Student: How does an antibody grip a surface where charged glutamates lie among greasy isoleucines and aromatic rings? That is the problem at this site on a GNAT family N-acetyltransferase from Prevotellaceae.

The target is: MHEPIIFEATEANIEYLESINMLLPQLSQSAQPMTIEALNAIITSPDTHLLLLEADGKIVGMCTLAVYYAPTGSKAWIEDVVVDNSMRGKKLGRLLIEHAIEAARKYSPCTLMLTSRPARVAANALYQSVGFEPKTTNVYRLKV

The starting Fv is: VH: QVQLQESGPGLVKPSETLSLTCTVSGFSVALRAGHWVRQAPGKGLEWLGVILGKGVTKYNTPFTSRLTISVDTSKNQFSLKLSSVTAADTAVYYCARKDGNAFGHWGQGTLVTVSS VL: EIVLTQSPDFQSVTPKEKVTITCRASQSVGRDVHWYQQKPDQSPKLLIKHASHLMSGIPSRFSGSGSGTDFTLTINSLEAEDAATYYCQQGKRKPLTFGQGTKLEIK

Predicted starting complex, target first:
Amino acid sequence: MHEPIIFEATEANIEYLESINMLLPQLSQSAQPMTIEALNAIITSPDTHLLLLEADGKIVGMCTLAVYYAPTGSKAWIEDVVVDNSMRGKKLGRLLIEHAIEAARKYSPCTLMLTSRPARVAANALYQSVGFEPKTTNVYRLKV
Amino acid sequence: QVQLQESGPGLVKPSETLSLTCTVSGFSVALRAGHWVRQAPGKGLEWLGVILGKGVTKYNTPFTSRLTISVDTSKNQFSLKLSSVTAADTAVYYCARKDGNAFGHWGQGTLVTVSS
Amino acid sequence: EIVLTQSPDFQSVTPKEKVTITCRASQSVGRDVHWYQQKPDQSPKLLIKHASHLMSGIPSRFSGSGSGTDFTLTINSLEAEDAATYYCQQGKRKPLTFGQGTKLEIK
């Protein structure tokens, strides 16, 4: 029995890349494989935090905390929350989100946001249980 | 199981080049970064640098002009060369690999003495 | 460069007593502090990674805590085999750096 651990990636390596590339299709069927160069760019960005979930010596989940600044204040987003399908039902998604919230507190005061499809009932319940409030607004996408 | 082992000459003359090789098993140097750390007798630990499997390196600042780390993926090895050595470079040299962000795996270390 | 300062440098300790070693970073390192034990003529051995994660096979009398700049390694009931030098290390920013070490001896 191993306690799961969440840590911020500080070194790009191919083992992490392989784990990320196994997780990405579970997040989005159309996700393109990540390259080692792209992983290093994420890790070296000063206000971007790739959080990895380790269980039994293996990376089985991730999320990204991104912080940016606007005249209306500091803003942070949680992106790409995924836990490997084989590890579902063990409250690991909650652990990831709680750790991302803690990481965001170091930028306080800031507004922390995420998006979640309405159909993801369990995830939406989790986000509200840890303090997120639903926000009624439109999200518009343009590919550039 | 992950194993690392340092090899190379234990005695190096001043002004010459210290050269060490780390042979690894249980992981591929093409997939995981290799690190070098040293410890002068009776002193603390000093990180020297890192190499990624594609050959990208980062060196500790005092060593940038003298240190070269290289990798040979066909032999599953990575190596250290430190030029222009002095007595101050006498140390036990360790190769290491991370577990998460920490050094979870270390070689047994090899003493290199710089002496005429 | 992030400097790690350990306290104490040296301590002579009675078995069964609680030992606390501190590590202070010159700037925030989040939870990226790791603790190693080194016995004479041996390689360092990772005890705790990421401030508080006890490595497999390490006795439960060892624990770690802290975040930001202040970190603590605790040995709750010291045993004779715990005589060693202990190092903290930050993994947050290159160059990676170690504390100067804390040597524990048994009285």

Tutor: It has to satisfy the polar groups it covers while fitting against the nonpolar ones. All structures and outcomes here are computed, not measured, so real binding may differ. Numbering runs sequentially along each chain, and antibody positions are called heavy or light.

Student: What does heavy N101→F do? The asparagine lies against target F7 and T10, hydrogen bonding to T10 and the E8 backbone.

Tutor: Computed binding goes down sharply, and the mutant has no reliable pose. Phenylalanine cannot make those bonds and may be too bulky.

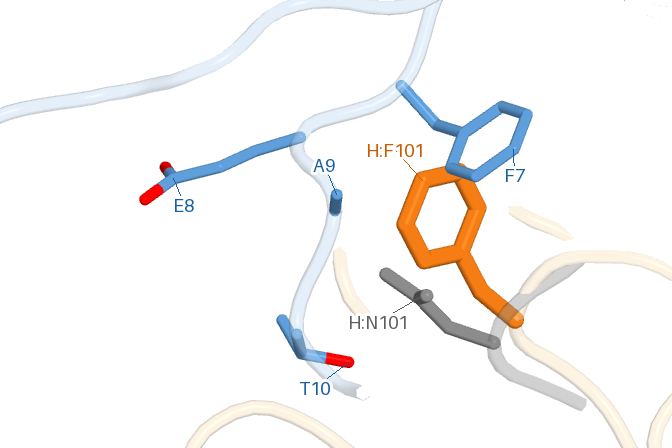
Heavy N101→F is overlaid on the earlier pose near target F7, E8 and T10, with the old side chain gray, the new one orange and target residues blue. Each close-up shows one of several predicted models, with close polar atoms joined by dashes; some don't hold up in repeat predictions, and the text doesn't count them.

Student: And heavy R32→Y? The arginine touches target N13 and forms a salt bridge with E15.

Tutor: This is expected to enhance affinity, and the mutant becomes the best design so far. Tyrosine rests against target N13, I14 and E15 and hydrogen bonds to E15. The broader fit seems to outweigh losing both that bridge and one between heavy K54 and target E37.

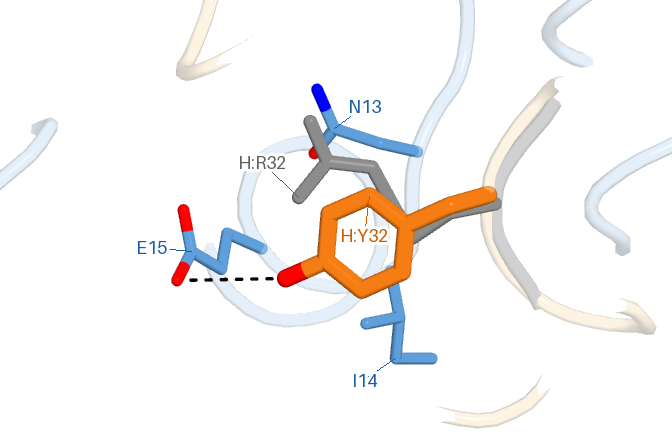
Heavy R32→Y is shown by target N13, I14 and E15, with the old binder overlaid on the new pose.

Student: With heavy Y32 in place, what about heavy G100→S? The glycine only grazes target N13 and Y16.

Tutor: Predicted affinity is about the same, so glycine stays. Serine meets target F7 and hydrogen bonds to E54, but heavy N101 loses its bond to the target T10 backbone, perhaps cancelling the gain.

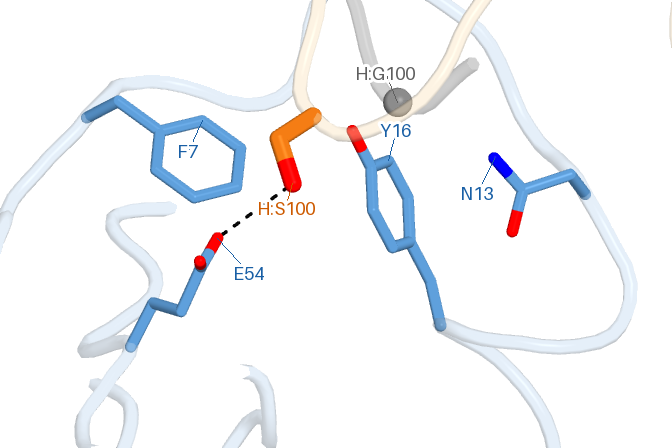
Heavy G100→S is shown with target F7, N13, Y16 and E54.

Student: Light H53 rests on target I5. What happens with light H53→W?

Tutor: Predicted affinity is far lower. No dependable pose emerges, so I can only suggest that the larger ring doesn't fit.

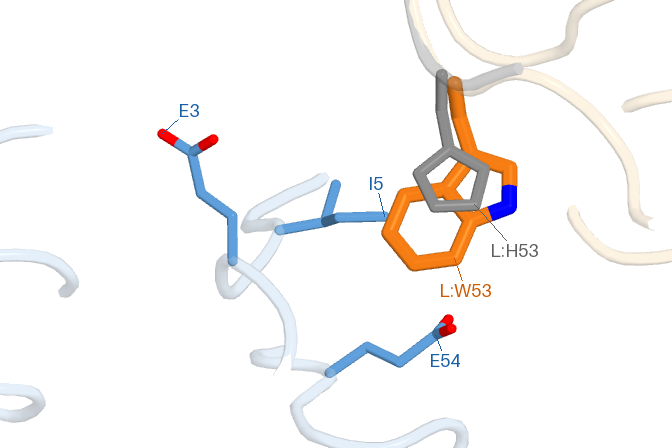
Light H53→W is overlaid on the earlier pose near target E3, I5 and E54.

Student: How does heavy L52→N fare? This CDR-H2 leucine leans on target N40.

Tutor: Computed binding goes down. Asparagine finds no lasting contact, possibly because it is more polar than leucine yet too short to reach a partner.

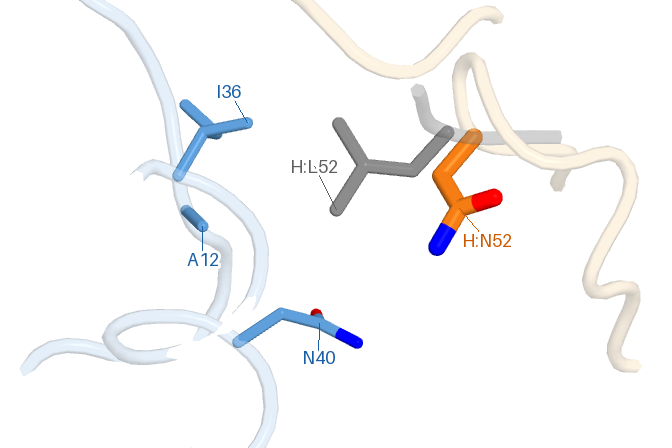
Heavy L52→N is shown with target A12, I36 and N40.

Student: What of light H50→F, where the histidine sits against target F7?

Tutor: Computed binding is essentially unchanged, and histidine stays. Phenylalanine touches target I5 and F7, while heavy N101 loses some contact with target T10. A ring of similar size apparently serves about equally well.

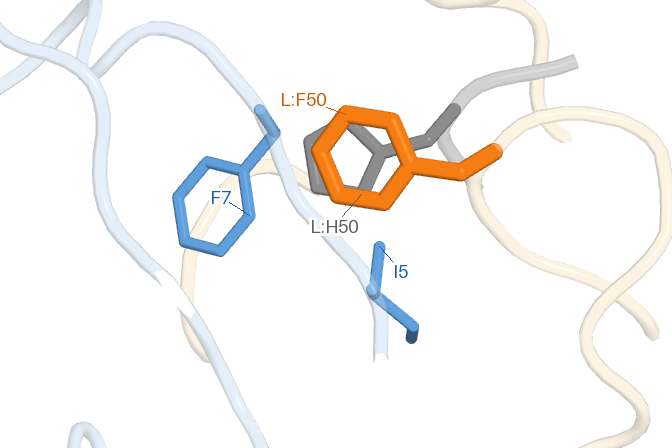
Light H50→F is shown with target I5 and F7.

Student: Heavy V56 just brushes target N40. What does heavy V56→Q do?

Tutor: It is expected to reduce affinity greatly. Glutamine skims target T44, and heavy N101 loses its bond to the target T10 backbone. Neutral mutants lose that bond too, so the contacts don't explain the drop.

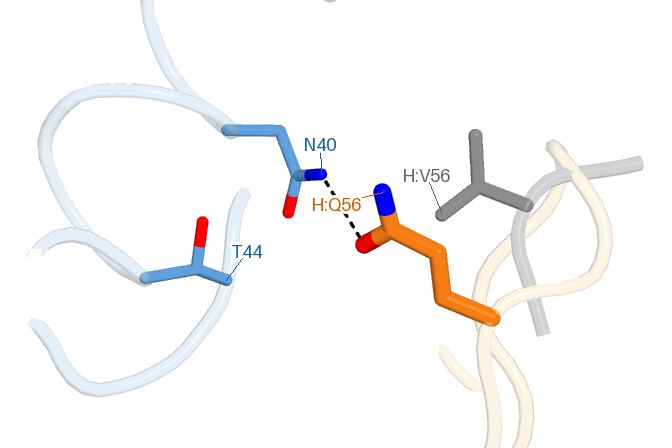
Heavy V56→Q is shown with target N40 and T44.

Student: And heavy N101→R? The asparagine now touches target F7 and hydrogen bonds with E8, T10 and Y16.

Tutor: Predicted affinity is much lower, with no trustworthy pose. Arginine can donate hydrogen bonds, but is probably too long to place them as asparagine does.

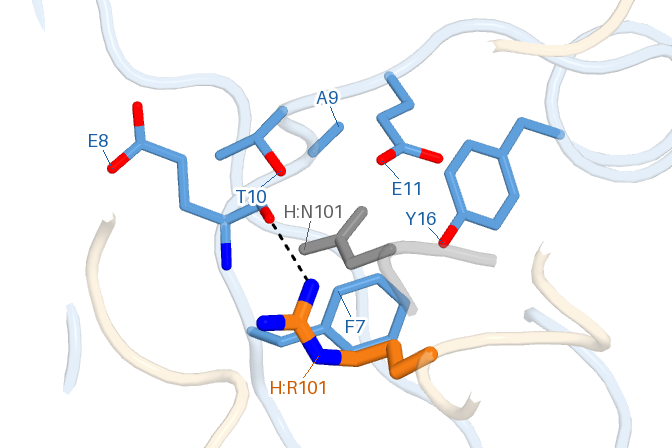
Heavy N101→R is shown with target F7, E8, T10 and Y16.

Student: Light S28 has only glancing contact with target K106. What about light S28→Y?

Tutor: Computed binding holds steady, so serine stays. The ring settles against target K106, but contact with a flexible lysine may be worth little.

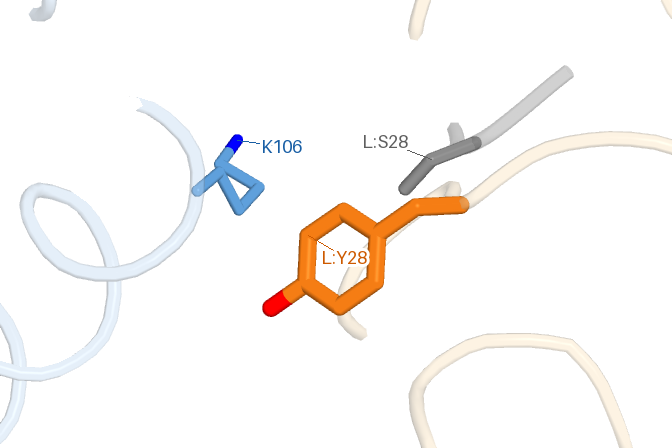
Light S28→Y is shown with target K106.

Student: What does heavy L31→Y do? The leucine touches target I14, and their backbones share a hydrogen bond.

Tutor: Predicted affinity hardly moves, and leucine is kept. Tyrosine preserves both contacts and reaches target I36, but heavy K98 loses its salt bridge to target E11. The changes may offset each other.

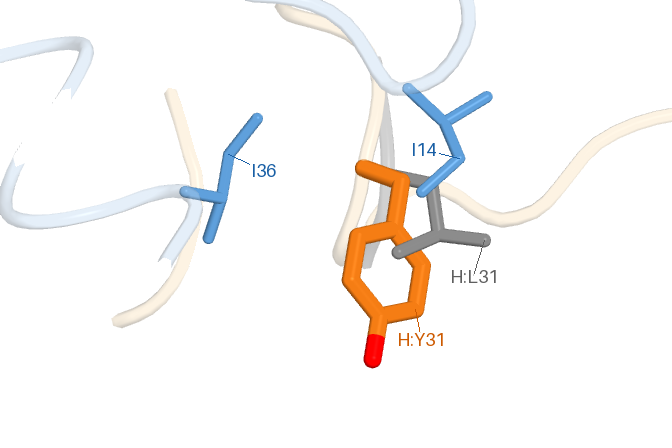
Heavy L31→Y is shown with target I14 and I36.

Student: How about heavy N101→K, replacing the asparagine bonded to target E8, T10 and Y16?

Tutor: Computed binding goes down steeply, and the complex cannot be placed with confidence. With phenylalanine, arginine and lysine faring alike, this position appears to need a compact polar group.

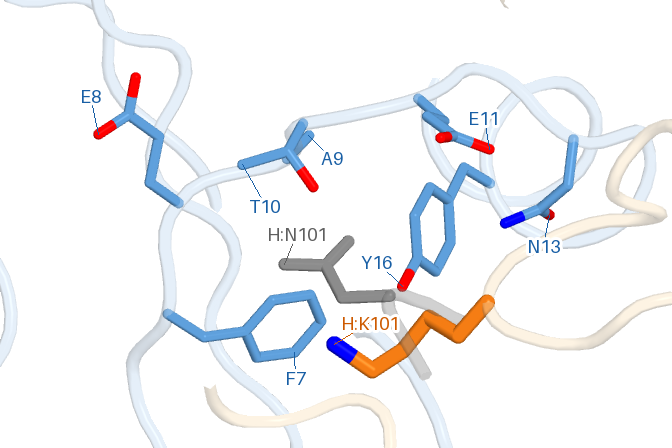
Heavy N101→K is shown with target F7, E8, T10 and Y16.

Student: And heavy L52→E, at the leucine beside target N40?

Tutor: Predicted affinity is similar, so leucine remains. Glutamate scarcely reaches target N40, but heavy K54 regains its salt bridge to target E37. That may provide compensation that the asparagine mutant lacks.

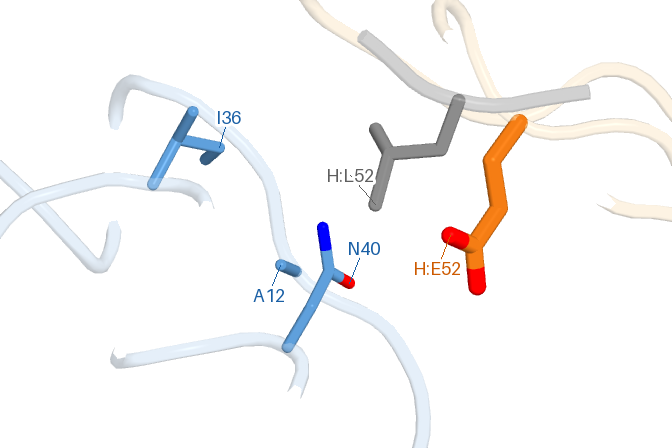
Heavy L52→E is shown with target A12, I36 and N40.

Student: Heavy A33 sits against target E11. What happens with heavy A33→R?

Tutor: It is expected to reduce affinity severely, and no convincing pose results. Despite the opposite charge nearby, there is probably no room for arginine.

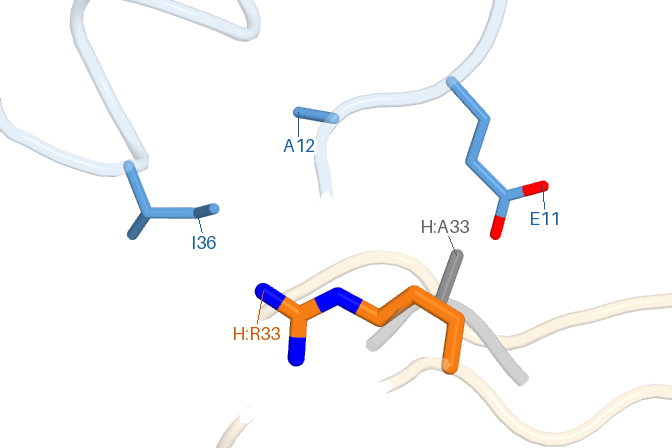
Heavy A33→R is shown with target E11, A12 and I36.

Student: What about heavy Y32→F? The tyrosine covers target N13, I14 and E15 and hydrogen bonds to E15.

Tutor: Predicted affinity is far lower. Phenylalanine touches only target E15, without the bond, and heavy A33 and N101 also lose contacts. The hydroxyl may help seat the ring and the loops around it.

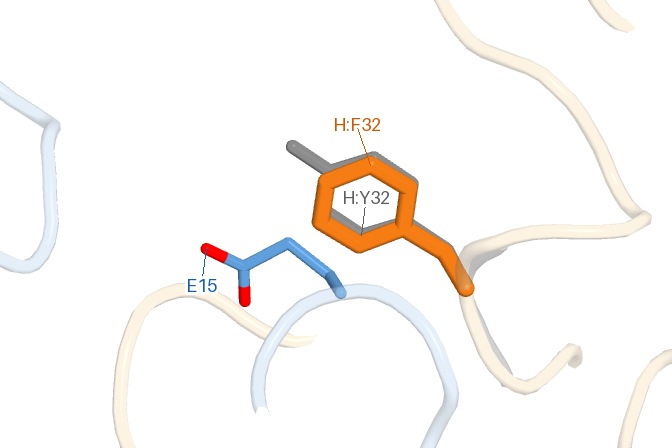
Heavy Y32→F is shown by target E15, with the old binder overlaid on the new pose.

Student: How does heavy G100→R fare, at the glycine that skims target N13 and Y16?

Tutor: Computed binding goes up, making this the best design so far. Arginine lies along target F7 and I59, forms salt bridges with E15 and E54, and hydrogen bonds to the G57 backbone, while its own backbone bonds to target Y16. Heavy N101 gives up some contacts. Unlike serine, arginine offers a long hydrocarbon stem and a positive tip, which likely suit this greasy, acidic patch.

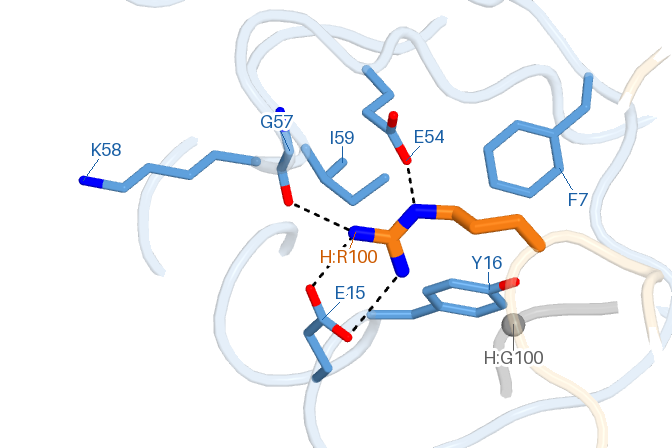
Heavy G100→R is shown with target F7, E15, Y16, E54, G57 and I59.

Student: Carrying heavy Y32 and R100, what does light H50→Y do? The histidine now contacts target I5 and F7.

Tutor: Predicted affinity is much lower. Tyrosine touches the same pair, but the heavy R100 backbone loses its bond to target Y16. Since phenylalanine is tolerated, the hydroxyl may crowd CDR-H3, though that earlier mutant lacks heavy R100.

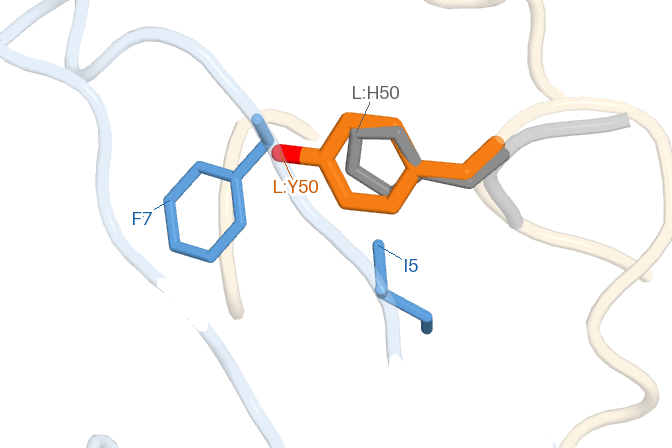
Light H50→Y is shown with target I5 and F7.

Student: And heavy K98→L? The lysine hydrogen bonds to target T10 and forms a salt bridge with E11.

Tutor: This is expected to enhance affinity, and the edit is kept. Leucine still lies against target E11, which now pairs with light K94, and heavy D99 gains a hydrogen bond to target N13. Leucine probably costs less to bury, while another lysine satisfies the charge.

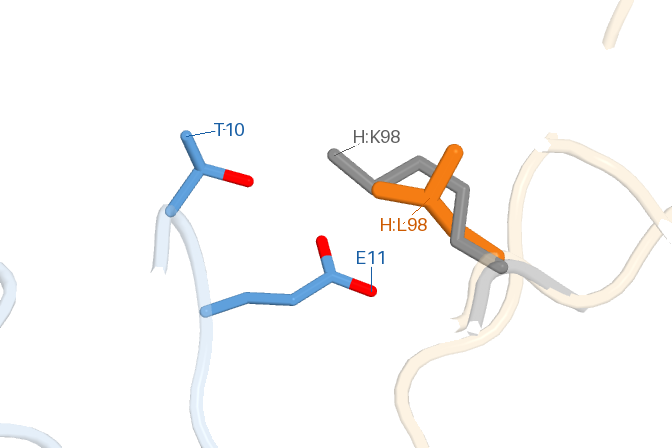
Heavy K98→L is shown with target T10 and E11.

Student: Which design ranks highest overall?

Tutor: The one with heavy R32→Y + G100→R + K98→L. Its predicted affinity is far higher than the starting design's, and its interface is modelled with confidence.

Its sequence is: VH: QVQLQESGPGLVKPSETLSLTCTVSGFSVALYAGHWVRQAPGKGLEWLGVILGKGVTKYNTPFTSRLTISVDTSKNQFSLKLSSVTAADTAVYYCARLDRNAFGHWGQGTLVTVSS VL: EIVLTQSPDFQSVTPKEKVTITCRASQSVGRDVHWYQQKPDQSPKLLIKHASHLMSGIPSRFSGSGSGTDFTLTINSLEAEDAATYYCQQGKRKPLTFGQGTKLEIK

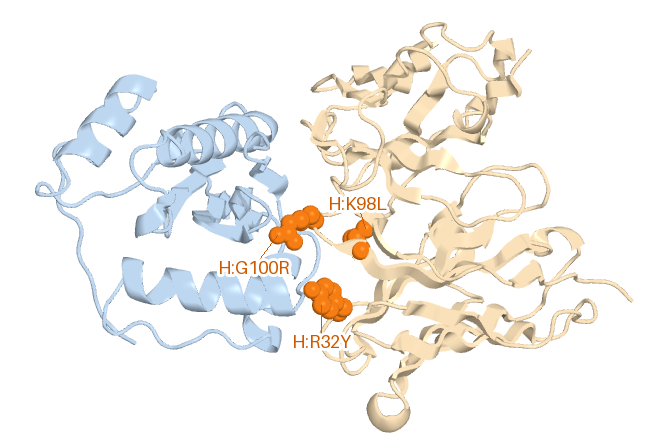
The final complex shows the target in pale blue, the binder in pale orange and the side chains that differ from the start as orange spheres.

Student: So what does this target want from a binder?

Tutor: The predictions favor a CDR-H3 with nonpolar heavy L98 against target E11, long, positive heavy R100 reaching across target F7 and I59 to E15 and E54, and compact, polar heavy N101 bonding to target E8 and T10. In CDR-H1 they favor heavy Y32, hydroxyl included, over target N13 and I14, beside the backbone bond from heavy L31.

Around these, modest rings at light 50 and 53 cover the target's I5 and F7 patch. Light K49, K92 and K94 pair with target E54, E8 and E11 respectively, and heavy H35 also bonds to that last glutamate.

The predictions argue against long or bulky replacements at heavy 33 and 101, tryptophan at light 53, tyrosine at light 50, asparagine at heavy 52 and glutamine at heavy 56. Even on this acidic surface, added positive charge appears to help only where the side chain has room to reach its partners.